# Fitting a minibinder to GlcG

This site on the bacterial protein GlcG posed a problem of mixed chemistry. Exposed leucines offered nonpolar surface to bury, but they lay among lysines, glutamates, serines and bare backbone groups, all of which give up water when covered. A binder had to shield the greasy parts without stranding the polar ones.

Target sequence: MTETRTVERPRLTLAGARAILAAAEAEASRNGWPVAIAVVDEGGHLYAFARLDDTQLGSIKVAIGKARSAVLFKRESRLWEEALKAGRLSPLAFPDLLPAEGGIPLLAGGQIVGGIGVSGVKPDEDARVARAGAEALA

Starting 70-residue minibinder: SSRPLTEEDRKELAEFKKEILDAGAKYGWQQEAEEFVDILFIPKVLKTAEQAAVVYLAGQRLLAEIREYQ

However plausible they sound, the structures and binding effects described here were computed, and none was measured.

In the starting model, the binder's second helix and the loop before it ran along target residues Gln56 to Val62 and on toward Glu81 and Leu84. Its third helix lay against target Leu89, Leu92 and Lys61. Each mutant was made from the best design so far, the incumbent, and compared with it.

## The third helix and the flanking loops

The Y27N and R61K mutant was predicted to come out ahead of the starting design. Binder position 27, in the first helix, had no stable target contact as either Tyr or Asn. Binder Arg61 had hydrogen-bonded to the backbone of target Leu92, a bond Lys did not keep, and binder Val45 lost touch with target Lys85. These losses did not explain the gain, and neither mutation could be credited alone. Both were carried forward.

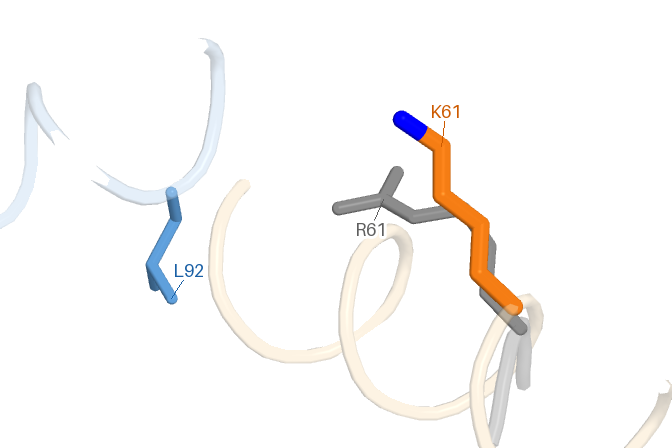
R61K near target Leu92, with the old side chain gray, the new one orange and target residues blue. Here and below, any dashes link polar atoms that lie close in one sampled model; some don't hold up in repeat predictions, and the text doesn't count them.

In the model, G28Y appeared to leave the binder far worse at binding GlcG. Binder Gly28, in the loop before the second helix, had made a backbone-to-backbone hydrogen bond with target Gly58. With Tyr there, the complex could not be modelled reliably. Glycine allows close approach and unusual backbone angles, and a large ring may have denied the loop both.

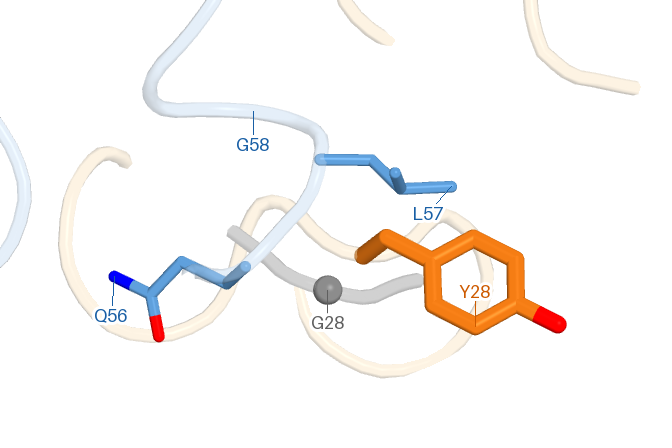
G28Y beside target Gln56, Leu57 and Gly58.

What V45F with E65D did to predicted binding was weaken it greatly. The binder's loop residue Val45 had rested against target Gly87 and Leu89, while its Glu65 formed a salt bridge with target Lys61. The mutant had no dependable placement. Phe might have crowded the loop, or the shorter Asp might have fallen short of the lysine.

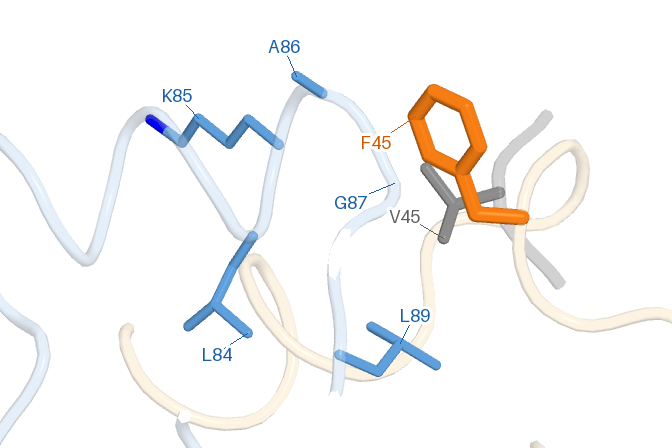
V45F with target Lys85, Gly87 and Leu89.

There was reason to expect that A58V would make binding weaker. Binder Ala58, in the third helix, touched target Leu92, and Val still did, although binder Gln31 lost its contact with target Val121. Valine branches close to the backbone and suits helices less well than alanine, which may have offset any benefit of extra nonpolar surface.

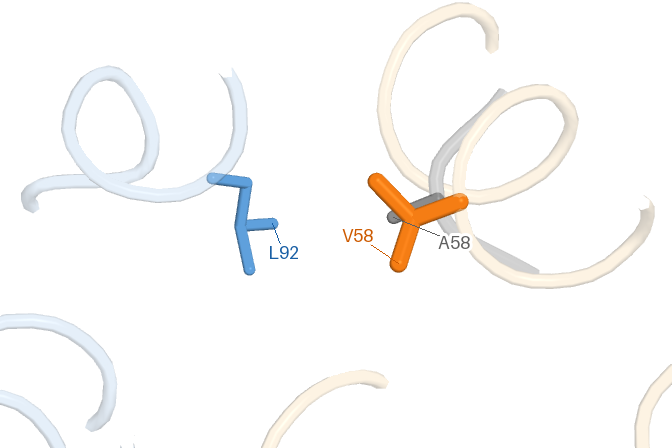
A58V against target Leu92.

## The second helix and the leucine patch

With I39M and Y69K present, the binder's hold was predicted to loosen sharply. Binder Ile39 had nestled among target Glu81, Leu84 and Ala100, and binder Tyr69 had covered target Leu57. No trustworthy arrangement emerged for the mutant. Both mutations substituted more flexible side chains, and Lys also brought charge toward a leucine, but their effects could not be separated.

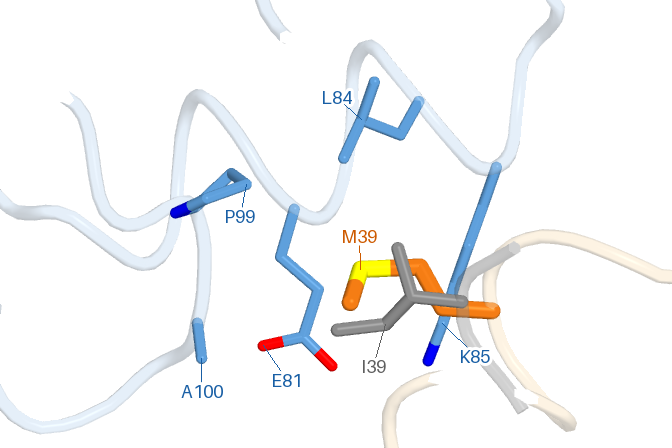
I39M among target Glu81, Leu84 and Ala100.

W29S was expected to weaken the complex severely. Binder Trp29, early in the second helix, had lain over target Gly58 and Val62, and with Ser the binding mode became uncertain. A glycine leaves open surface that a broad, flat ring can cover, and serine was presumably too small and polar for that job.

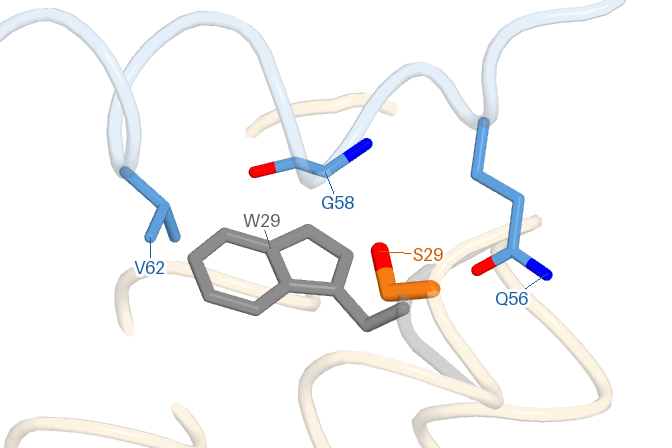
W29S near target Gly58 and Val62.

If tested, A58S should fall behind the incumbent, according to the prediction. The binder's Ser58 kept the contact with target Leu92, but put a hydroxyl beside a hydrocarbon without gaining a hydrogen bond to the target. Like valine, serine also favors helices less than alanine does, a possible common cause for the two results.

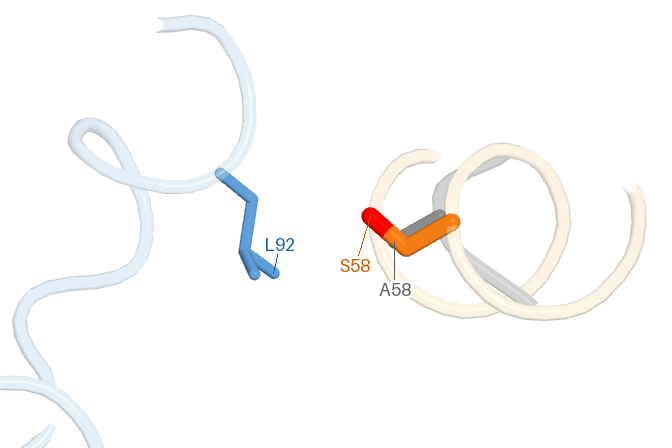
A58S next to target Leu92.

I39Y appeared to leave the modelled binder worse at binding. Binder Tyr39 kept the contacts with target Glu81 and Ala100, added a hydrogen bond to Glu81, and exchanged Leu84 for Lys85. Elsewhere, binder Glu32 gained a hydrogen bond to target Gln56, while binder Phe36 left target Leu98. The new polar bonds seemingly did not repay the loss of leucine contacts.

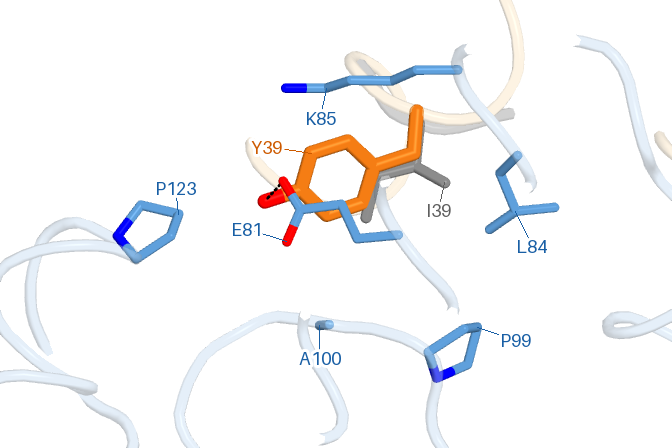
I39Y with target Glu81, Leu84, Lys85 and Ala100.

The computed effect of W29Y with L40M was to weaken binding drastically. Binder Trp29 had covered target Gly58 and Val62, and binder Leu40 had met target Leu92, but the mutant could not be positioned with confidence. Both mutations looked conservative. Together with W29S, this hinted that the full indole mattered, though Met40 could equally have been responsible here.

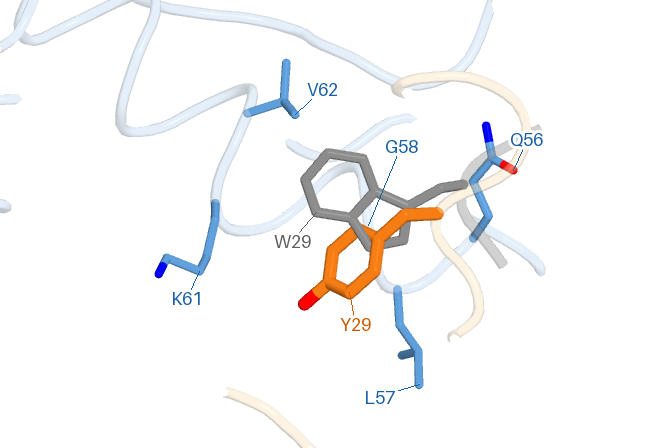
W29Y by target Gly58, Lys61 and Val62.

There were grounds to expect much weaker binding from K44R with A58P. The binder's loop residue Lys44 had only grazed target Lys85, whereas Arg hydrogen-bonded to its backbone. Binder Pro58 still touched target Leu92, so the contacts did not account for the drop. Proline lacks the amide hydrogen that a helix needs, making it the likelier, though unproven, culprit.

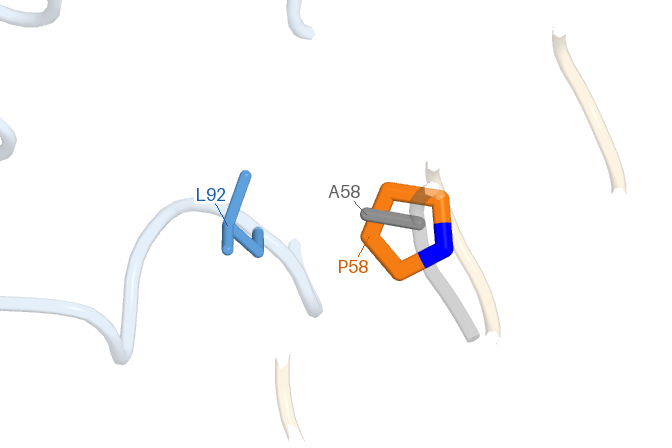
A58P facing target Leu92.

Given E35N and L40F together, the binder's predicted grip slackened greatly. Binder Glu35 had touched target Pro123 while sitting near the like charges of target Glu81 and Asp126, and binder Leu40 had met target Leu92. The mutant yielded no credible complex. Asn should have eased the repulsion, so Phe may have been too bulky, but Asn could also have fitted poorly.

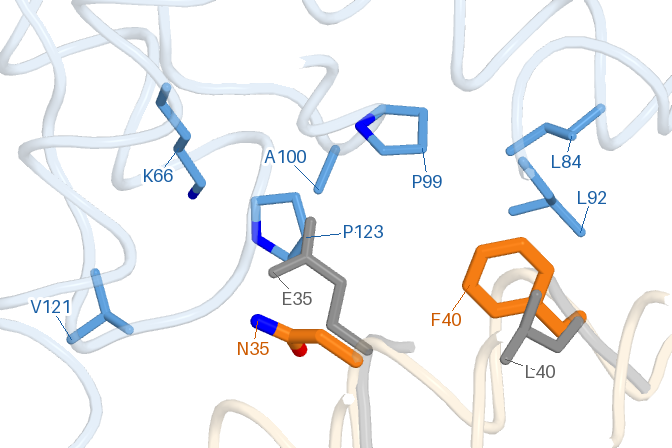
E35N and L40F with target Lys66, Leu84, Leu92 and Pro123.

## The loop beside target Lys85

I42T was expected to strengthen the complex greatly. The binder's Ile42 had leaned on target Lys85, yet Thr made no lasting target contact. Instead, binder Ile39 picked up target Lys85, binder Leu40 reached target Leu84, and binder Lys44 met target Ala86. The binder also lost contacts, from Phe36 to target Leu98, Ile39 to target Ala100, and Val45 to target Gly87. A smaller, more polar residue may have let its neighbors settle better against the target. This mutant became the incumbent.

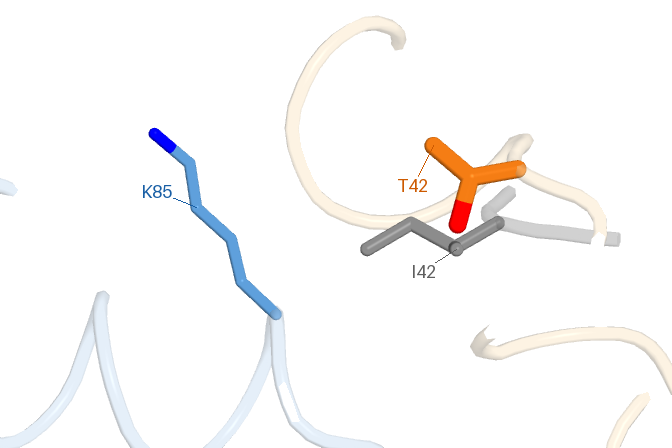
I42T alongside target Lys85.

Put to the test, V45T with Q51Y was predicted to trail far behind that incumbent. Binder Val45 had by then been touching target Lys85 and Leu89, and Thr kept only Leu89. In the third helix, binder Tyr51 met target Leu89 as Gln had. Binder Gln31 gained contact with target Gln56, while binder Tyr69 left target Leu57. Reduced nonpolar contact was a possible cause, but neither mutation was isolated.

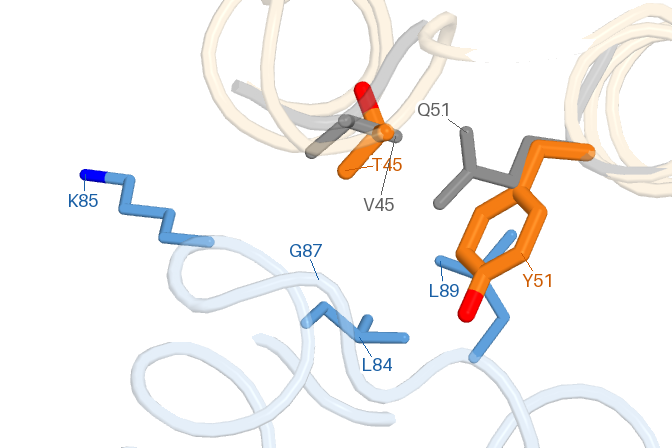
V45T and Q51Y around target Lys85, Gly87 and Leu89.

## The target's serines and the face of the third helix

In the model, E32D with Y69H seemed to make a far poorer binder. Binder Glu32 had hydrogen-bonded to target Ser59 and Ser119. Asp kept Ser119 and a contact with target Val62 but lost Ser59, plausibly for lack of reach. Binder His69 abandoned target Leu57 for a hydrogen bond with target Lys61. Further gains, a backbone bond from binder Gly28 to target Leu57 and a contact from binder Gln31 to target Gln56, did not rescue the pair.

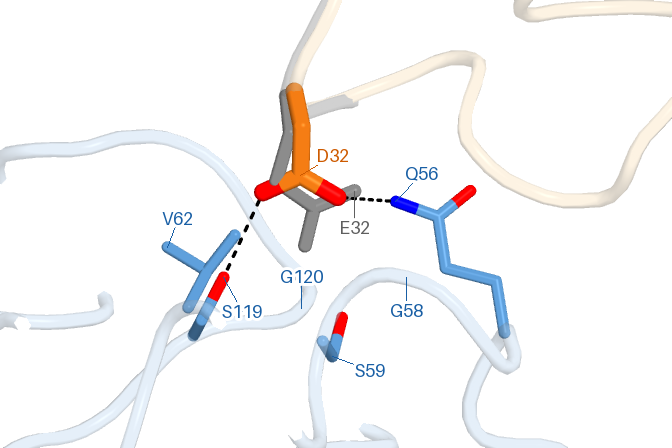
E32D with target Ser59, Val62 and Ser119.

What V54R did in the prediction was weaken binding. Binder position 54, in the third helix, touched target Leu89 as either Val or Arg, and binder Gln31 added a contact with target Gln56. The contacts gave no clear reason for the decline, though a long, charged side chain was probably a poorer partner for leucine than compact valine.

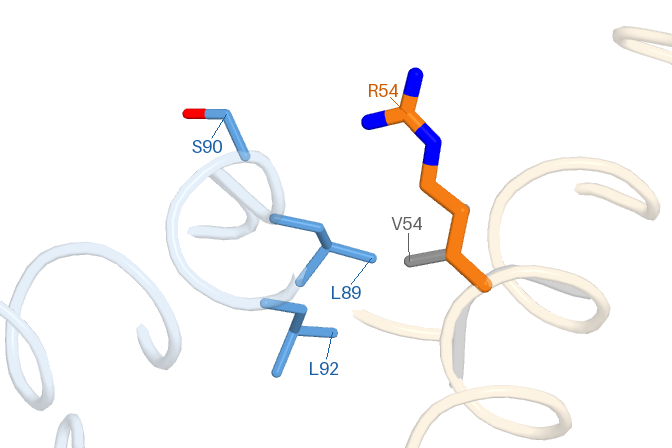
V54R near target Leu89, Ser90 and Leu92.

There was cause to expect weaker binding with E68F. Binder Glu68, near the C-terminus, no longer held its starting salt bridge to target Lys61, and Phe found no regular partner either. Binder Gly28 gained a backbone bond to target Leu57, but binder Tyr69 lost that leucine and binder Lys44 lost target Ala86. The cost may have been indirect, or reflected the removal of a negative charge near the lysine.

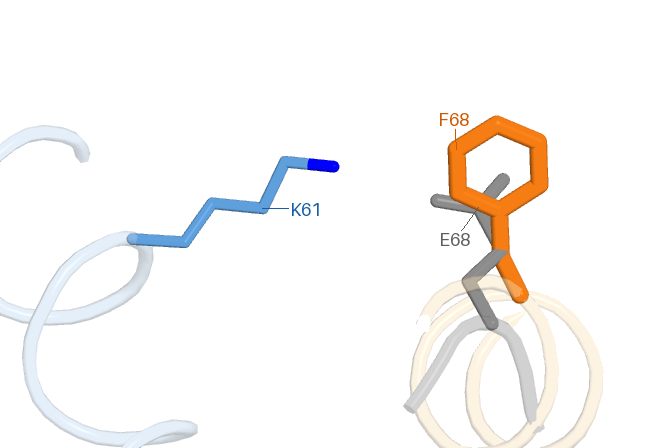
E68F in the vicinity of target Lys61.

## The polar face of the second helix

Once E32N and K44R were in place, the modelled hold loosened considerably. Binder Asn32 kept the hydrogen bond to target Ser119 and touched target Gly58 and Val62, but bonded to the backbone of target Ser59 instead of its side chain. Binder Arg44 met target Ala86 as Lys had. Binder Gly28 and Gln31 gained bonds to the backbones of target Leu57 and Val121, respectively, while Gln31 left target Gly120. Both shorter replacements for Glu32 had thus lost the Ser59 hydroxyl, although each came with a second mutation.

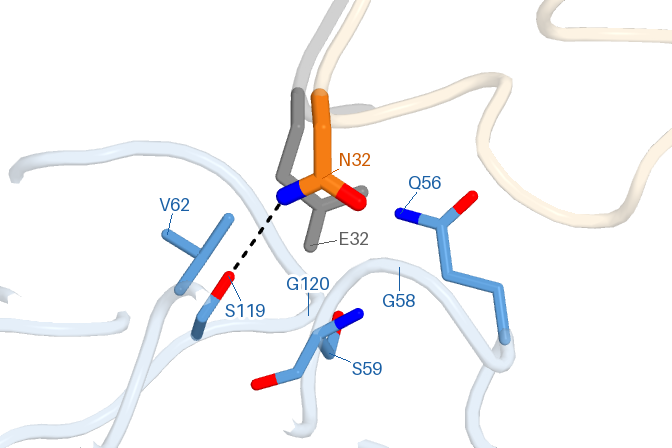
E32N with target Gly58, Ser59, Val62 and Ser119.

E35H was expected to strengthen the complex. Binder Glu35 had faced the negative charges of target Glu81 and Asp126. His instead hydrogen-bonded to Glu81, kept the contact with target Pro123, and laid its ring against target Glu81, Ala100 and Glu101. Binder Tyr69 also gained target Gly58, while binder Lys44 lost target Ala86. Replacing repulsion with a hydrogen bond and broader contact probably explained the gain. The earlier Asn had no such ring and came with L40F, so it did not show whether charge removal was enough. E35H was kept.

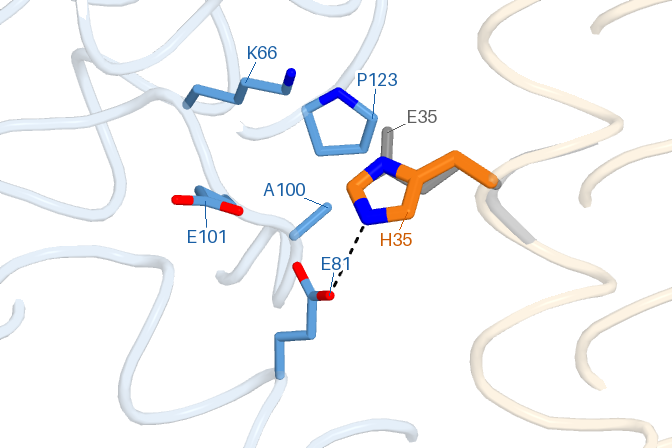
E35H among target Glu81, Ala100, Glu101 and Pro123.

## What the GlcG surface wanted

The best design carried Y27N, R61K, I42T and E35H. It was predicted to bind far better than the starting design, and its interface was modelled with confidence.

Final sequence: SSRPLTEEDRKELAEFKKEILDAGAKNGWQQEAEHFVDILFTPKVLKTAEQAAVVYLAGQKLLAEIREYQ

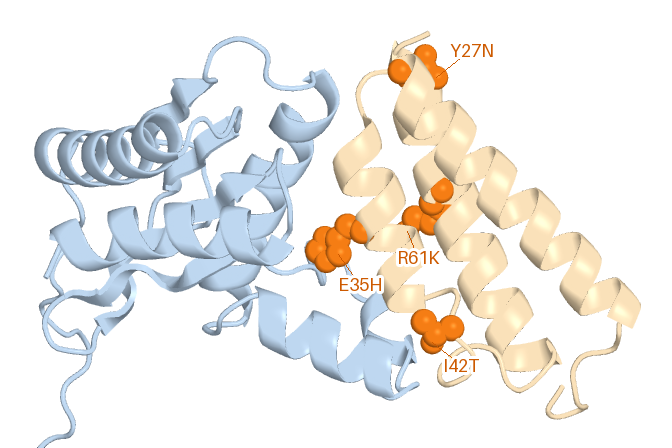
The whole final complex, with the target pale blue, the binder pale orange and side chains that differ from the start as orange spheres.

Around target Gln56 to Val62, the predictions favored binder Gly28 for close backbone contact and Trp29 for broad cover, with binder Gln30 and Gln31 making backbone hydrogen bonds to target Gln56. Binder Glu32 was long enough to bridge target Ser59 and Ser119, though the evidence for it came from double mutants. Facing target Glu81, binder position 35 did better with histidine, a ring able to donate a hydrogen bond, than with an acid.

Over target Leu84, Leu89 and Leu92, the models favored modest aliphatic side chains at binder Ile39, Leu40, Val45, Val54 and Ala58, with the smaller, polar Thr at neighboring position 42. Binder Glu65 paired with target Lys61 and binder Tyr69 covered target Leu57, although neither was mutated alone.

The predictions argued against bulk at binder position 28, shrinking Trp29 or Glu32, poor helix formers at 58, and large or charged residues against the leucines. Extra hydrogen bonds were no guarantee of better predicted binding, especially when they came at the expense of nonpolar contact.